The target is a bacterial methylated-DNA--protein-cysteine methyltransferase, a protein that repairs alkylated DNA.

Target sequence: MRFYSYIASPLGRILLTSDGESLTGLYLEGQKYEPEPGAGWTRNDTLPLFTTTAAQLAEYFAGTRSSFELPLAPAGTPFQQRVWRRLLEIPYGARISYGDIAHEMGKPQAARAVGAAVGRNPLSIIVPCHRVVGSDGALTGYAGGLERKVALLELEDRHAPAGARRAQRASAARTGAPQPGPRRAAARRAGPR

The site combines a strand and loop near the target's N-terminus with neighbouring helices. A 63-residue minibinder meets it with two helices.

Starting binder sequence: MTEKEKEIMKHYKQFVKQMEMLIENSERAVKQGADKEEAKAFLLALMGAYLMFFLRQVEAVLQ

Predicted starting complex, target first:
Amino acid sequence: MRFYSYIASPLGRILLTSDGESLTGLYLEGQKYEPEPGAGWTRNDTLPLFTTTAAQLAEYFAGTRSSFELPLAPAGTPFQQRVWRRLLEIPYGARISYGDIAHEMGKPQAARAVGAAVGRNPLSIIVPCHRVVGSDGALTGYAGGLERKVALLELEDRHAPAGARRAQRASAARTGAPQPGPRRAAARRAGPR
Amino acid sequence: MTEKEKEIMKHYKQFVKQMEMLIENSERAVKQGADKEEAKAFLLALMGAYLMFFLRQVEAVLQ
Repeated sequence: MRFYSYIASPLGRILLTSDGESLTGLYLEGQKYEPEPGAGWTRNDTLPLFTTTAAQLAEYFAGTRSSFELPLAPAGTPFQQRVWRRLLEIPYGARISYGDIAHEMGKPQAARAVGAAVGRNPLSIIVPCHRVVGSDGALTGYAGGLERKVALLELEDRHAPAGARRAQRASAARTGAPQPGPRRAAARRAGPR
Repeated sequence: MTEKEKEIMKHYKQFVKQMEMLIENSERAVKQGADKEEAKAFLLALMGAYLMFFLRQVEAVLQ
């Protein structure tokens, strides 16, 4: 069963999708890989998950929410899932590079494959692919367009605590052993980390 | 029109489109059975948040 709704945002219309239990998609209008609702999709503007998502997004855009508390079930290959789980660990207001992710995954030569997986993220904003940048800080791509990536990063820079910017600079995440990304059922929870 | 004025107008048009969509979504939710007072409170909260975002966009252009 696939449910969907369109909600407003300061960055344009958003398409939300769900399997009835978890959020499976959040797409900015016209972004790369935005699906079109098909005949088997059911529009539901009052689904509690969608209204909760809209409320949390409003708080995020107001600068009062730094993390999302939503059940997520993005569909993807095991490699994509590993990349997206790592994206969820990038703190609000911080940035890391494609190469840092590849290195942490034990595949330092795989930065291009990491970039492809980042671009295929089906949950824009919530899975924070906008926080991934080039090794020199360059904003090299974003499925929603670079203007939107800049807007999201500027929002977070304005409201981030000073400690988050220090953590990005110190690059502490770049030196860690692979996190034990929990072996838990992927559909079970949007973990606190 | 100056470049700054063009950019502000771009943001304003986007803001107006989103306000219209918020109102339409609120009306649809009430027709689908949402509580009228809760829908009103939710609409006003969203409008407030999006107004603040728009004002920050204008402030950034005027810097």

Binder helix 1 runs along the target's Tyr6 to Arg13 and reaches the loop bearing Arg43, Asp45 and Thr46. Helix 2 covers a largely nonpolar target patch around Pro10, Ala58, Phe61 and Leu155, with Arg158 at its edge. Every structure and binding outcome described here is computed rather than measured. Each step modifies the running best, initially the starting design.

The first step puts histidine in place of Gln18 and tyrosine in place of Arg56, and the pair ranks worse. Gln18, on helix 1, hydrogen-bonds to the backbone of the target's Ser9, while Arg56, on helix 2, lies against the target's His159 and near Arg158. The variant cannot be placed reliably on the target, and neither edit can be blamed alone.

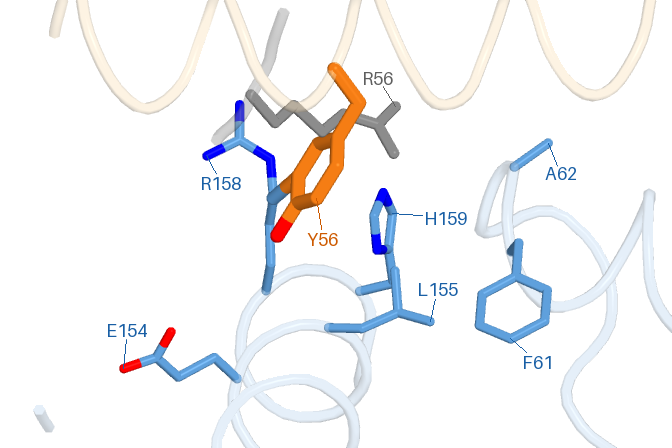
Tyrosine in place of binder Arg56 near target Leu155, Arg158 and His159, with the old side chain gray, the new one orange and target residues blue. Dashes in these pictures mark polar contacts in a single prediction; a bond that most other predictions lack is treated as absent in the text.

Leucine in place of Asn25 is predicted to be deleterious. This helix 1 asparagine hydrogen-bonds to the backbone of the target's Tyr6. Leucine is similar in size but has no polar group, which may be why no dependable binding mode emerges.

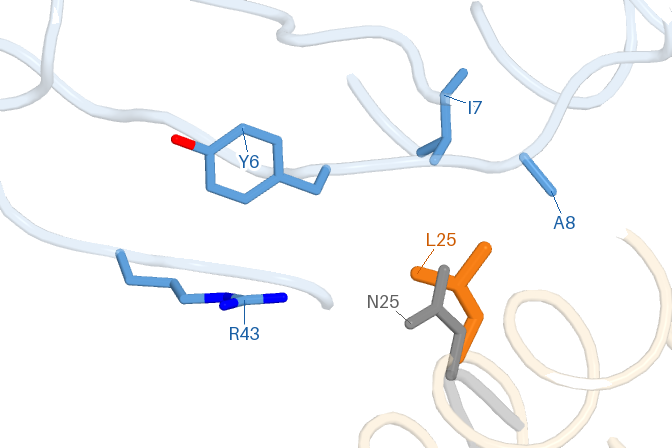
Leucine in place of binder Asn25, overlaid on the earlier pose beside target Tyr6, Ile7 and Ala8.

With tyrosine in place of Gln18 and glutamine in place of Tyr50, the design is less likely to bind, by the model. The original residues bond to the target backbone at Ser9 and Ala8 respectively. Disturbing both could loosen the hold on that strand, but the new arrangement is uncertain and the effects cannot be separated.

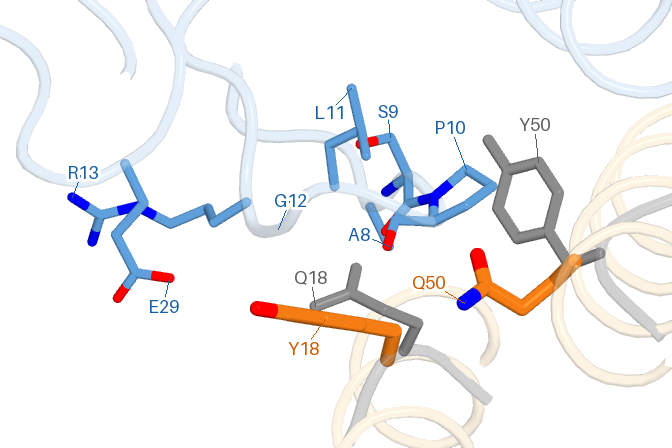
Tyrosine in place of binder Gln18 and glutamine in place of Tyr50, with target Ala8 through Arg13.

Threonine in place of Tyr50 also ranks worse. Besides making its hydrogen bond, this helix 2 tyrosine bridges the target's Ala8, Ser9, Pro10 and Ala58. Threonine is probably too short to span them, though no trustworthy complex is available to confirm this.

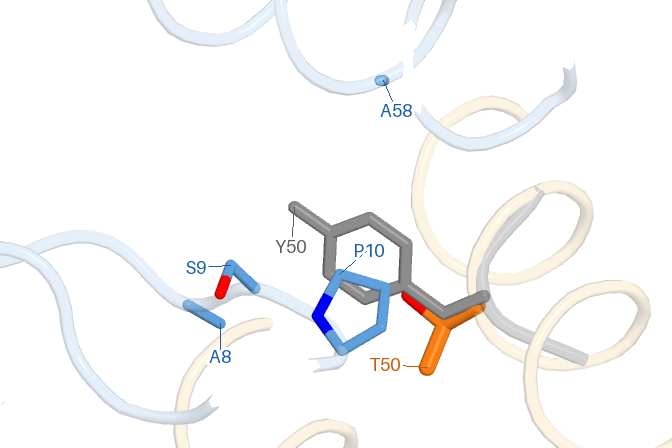
Threonine in place of binder Tyr50, overlaid on the earlier pose with target Ala8, Ser9, Pro10 and Ala58.

Tyrosine in place of Met21, together with tryptophan in place of Arg28, is expected to hurt. On helix 1, Met21 nestles against the target's Tyr6, Ile7, Ala8 and Arg13, and Arg28 forms a salt bridge with the target's Asp45. Two flexible side chains become bulky rings, and either might account for the poorly defined complex.

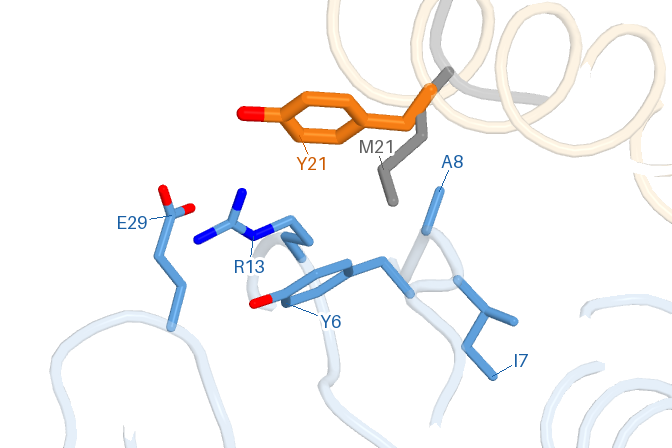
Tyrosine in place of binder Met21, with target Tyr6, Ile7, Ala8 and Arg13.

With valine in place of Gln14 and arginine in place of Gln32, both on helix 1, predicted affinity falls. Gln14 only grazes the target's loop at Pro10 to Gly12, and Gln32 rests on the target's Thr46. These light contacts do not explain the loss, and the new ones are unresolved.

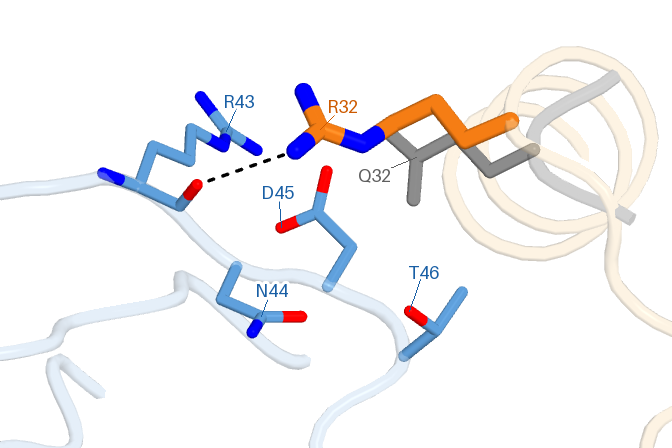
Arginine in place of binder Gln32, with target Arg43 through Thr46.

Histidine in place of Gln32 is predicted to be neutral and is not kept. The contact with the target's Thr46 lapses, while binder Gln18 shifts from the target's Ala8 and Gly12 toward Pro10, bonding to its backbone. The Thr46 contact thus appears dispensable.

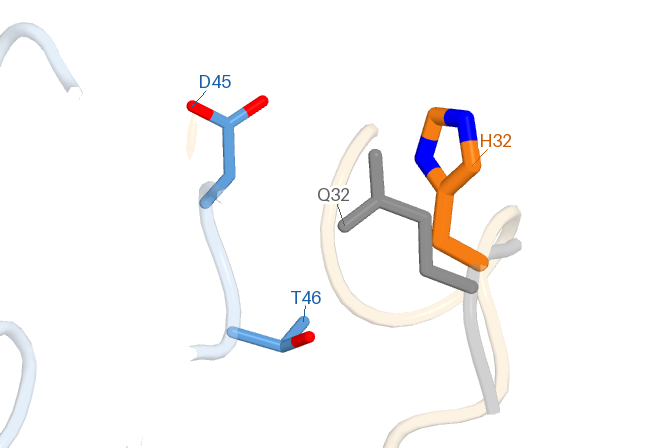
Histidine in place of binder Gln32, with target Asp45 and Thr46.

A step with threonine in place of Leu22 ranks worse. The leucine, on helix 1, covers the target's small Ala8. A shorter, more polar side chain plausibly leaves a gap there, although the model settles on no clear complex.

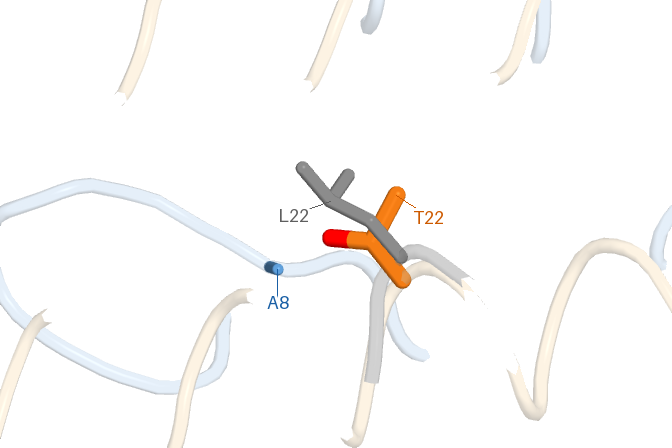
Threonine in place of binder Leu22, with target Ala8.

Isoleucine in place of Asn25 is expected to hurt. Like leucine, it cannot supply the side-chain hydrogen bond to the target's Tyr6 backbone, and it leaves the binder's placement in doubt. Together the two edits suggest that a nonpolar side chain is no substitute for that bond.

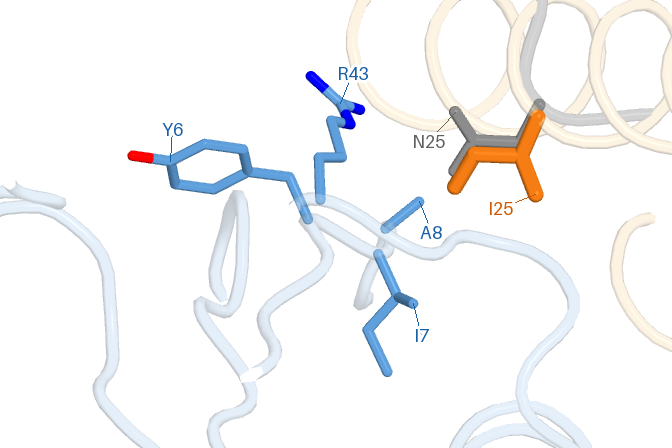
Isoleucine in place of binder Asn25, overlaid on the earlier pose beside target Tyr6, Ile7 and Ala8.

Tryptophan in place of Arg28, this time alone, is predicted to be deleterious. It removes a positive charge near the target's Arg43 but also forfeits the salt bridge to Asp45. The lost pairing or the ring's bulk may outweigh any relief, though the geometry is too uncertain to tell.

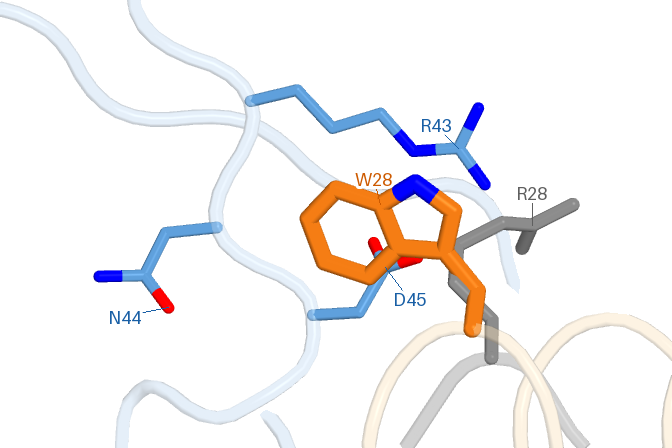
Tryptophan in place of binder Arg28, with target Arg43, Asn44 and Asp45.

With isoleucine in place of Phe53, predicted affinity falls. This helix 2 ring sits among the target's Pro10, Leu11, Phe61 and Leu155. Isoleucine is also nonpolar but probably too short to fill that space, and its own contacts remain unresolved.

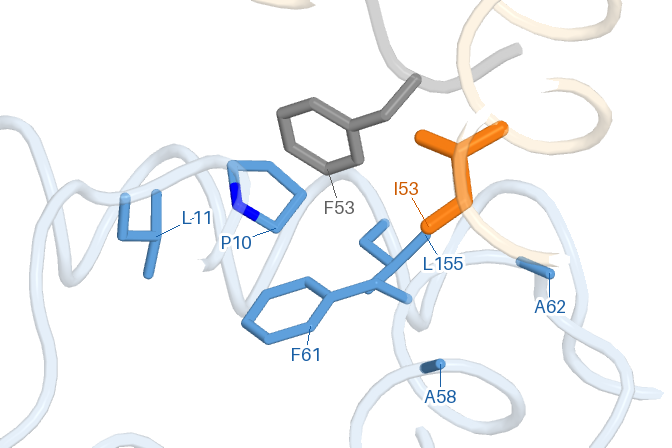
Isoleucine in place of binder Phe53, with target Pro10, Leu11, Phe61 and Leu155.

Glycine in place of Arg56 ranks far better, and this variant becomes the running best. Arginine holds its positive charge close to the target's Arg158, whereas glycine merely brushes that residue and gives up the His159 contact. Elsewhere, binder Gln32 gains contact with the target's Asp45. Relief of repulsion is a likely explanation. Tyrosine also removes the charge in the first step, where its bulk or the accompanying histidine may mask the benefit.

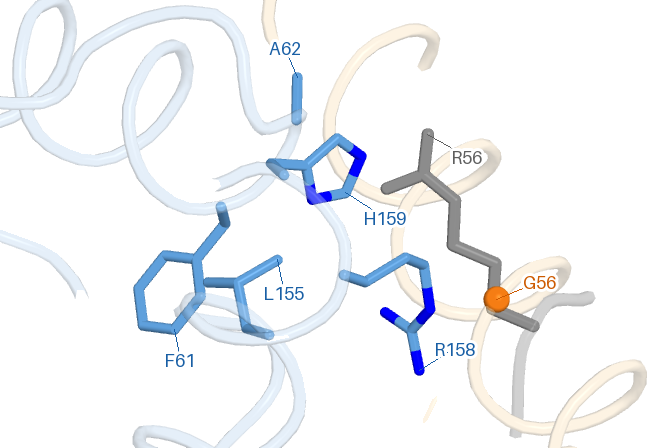
Glycine in place of binder Arg56, with target Leu155, Arg158 and His159.

Tyrosine in place of Phe53 is predicted to be beneficial and joins Gly56 in the running best. The ring keeps the target's Pro10, Phe61 and Leu155 but leaves Leu11, and binder Tyr50 now reaches Phe61 too. Binder Gln18 settles against the target's Pro10, losing its Ser9 bond and Gly12 contact. Unlike isoleucine, tyrosine preserves the aromatic shape this patch seems to favor, though no contact explains what its hydroxyl adds.

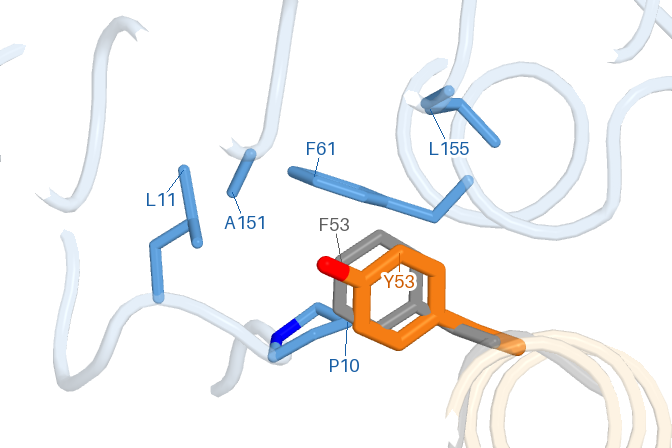
Tyrosine in place of binder Phe53, with target Pro10, Leu11, Phe61 and Leu155.

Phenylalanine in place of Met21 ranks far worse. Both side chains touch the target's Tyr6, Ile7, Ala8 and Arg13, so the contacts do not explain the drop. A rigid ring may fit this strand less well than flexible methionine, which would also be consistent with the earlier tyrosine here.

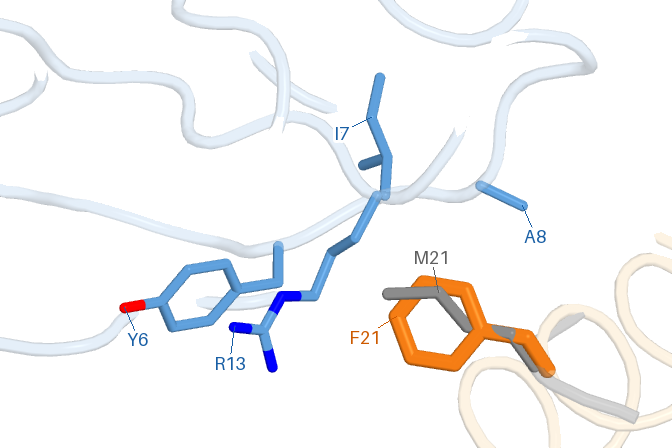
Phenylalanine in place of binder Met21, with target Tyr6, Ile7, Ala8 and Arg13.

With threonine in place of Gln18 and lysine in place of Ala45, predicted affinity rises sharply, and both edits are kept. Gln18 in the running best bonds to the backbone of the target's Pro10, whereas the shorter threonine bonds to that of Ser9. On helix 2, Ala45 has no consistent partner, and lysine only skims the target's Ala55 and Glu59. Binder Gln14 and Leu46 gain contact with target Pro10 and Ala58 respectively, while binder Phe42 leaves target Ala55 and Tyr50 loses both its bond and its packing with target Ala8. A closer fit at Ser9 or attraction to Glu59 could contribute, but neither edit is tested alone.

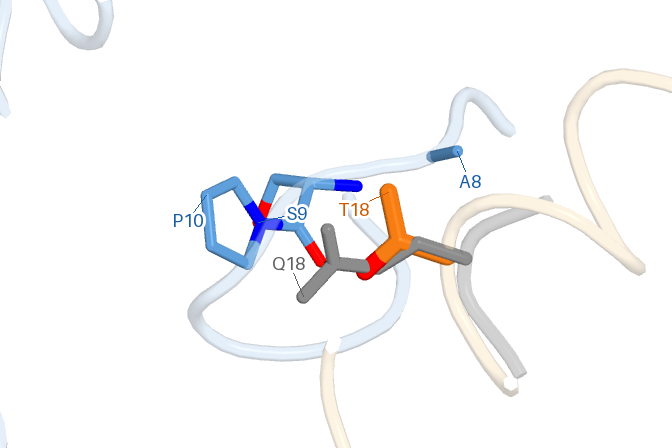
Threonine in place of binder Gln18, with target Ala8, Ser9 and Pro10.

The best design overall carries Thr18, Lys45, Tyr53 and Gly56. It ranks far better than the start, and its interface is predicted with confidence.

Final binder sequence: MTEKEKEIMKHYKQFVKTMEMLIENSERAVKQGADKEEAKAFLLKLMGAYLMYFLGQVEAVLQ

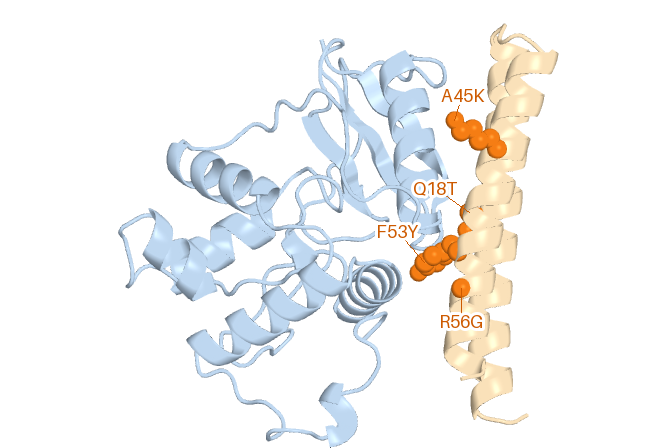
The final complex, with the target pale blue, the binder pale orange and the side chains that differ from the start as orange spheres.

On binder helix 1, the predictions favor flexible methionine at 21 and leucine at 22 against the target's strand, flanked by polar side chains that bond to its backbone: asparagine at 25 and threonine at 18, the latter tested only with lysine at 45. On helix 2, they favor aromatic rings at 50 and 53, preferably tyrosines, over the target's Pro10 and Phe61, and a small, uncharged residue at 56 beside the target's Arg158. They disfavor rings at 21, threonine at 22, nonpolar replacements at 25, tryptophan in place of Arg28, shorter side chains at 50 or 53, and arginine at 56.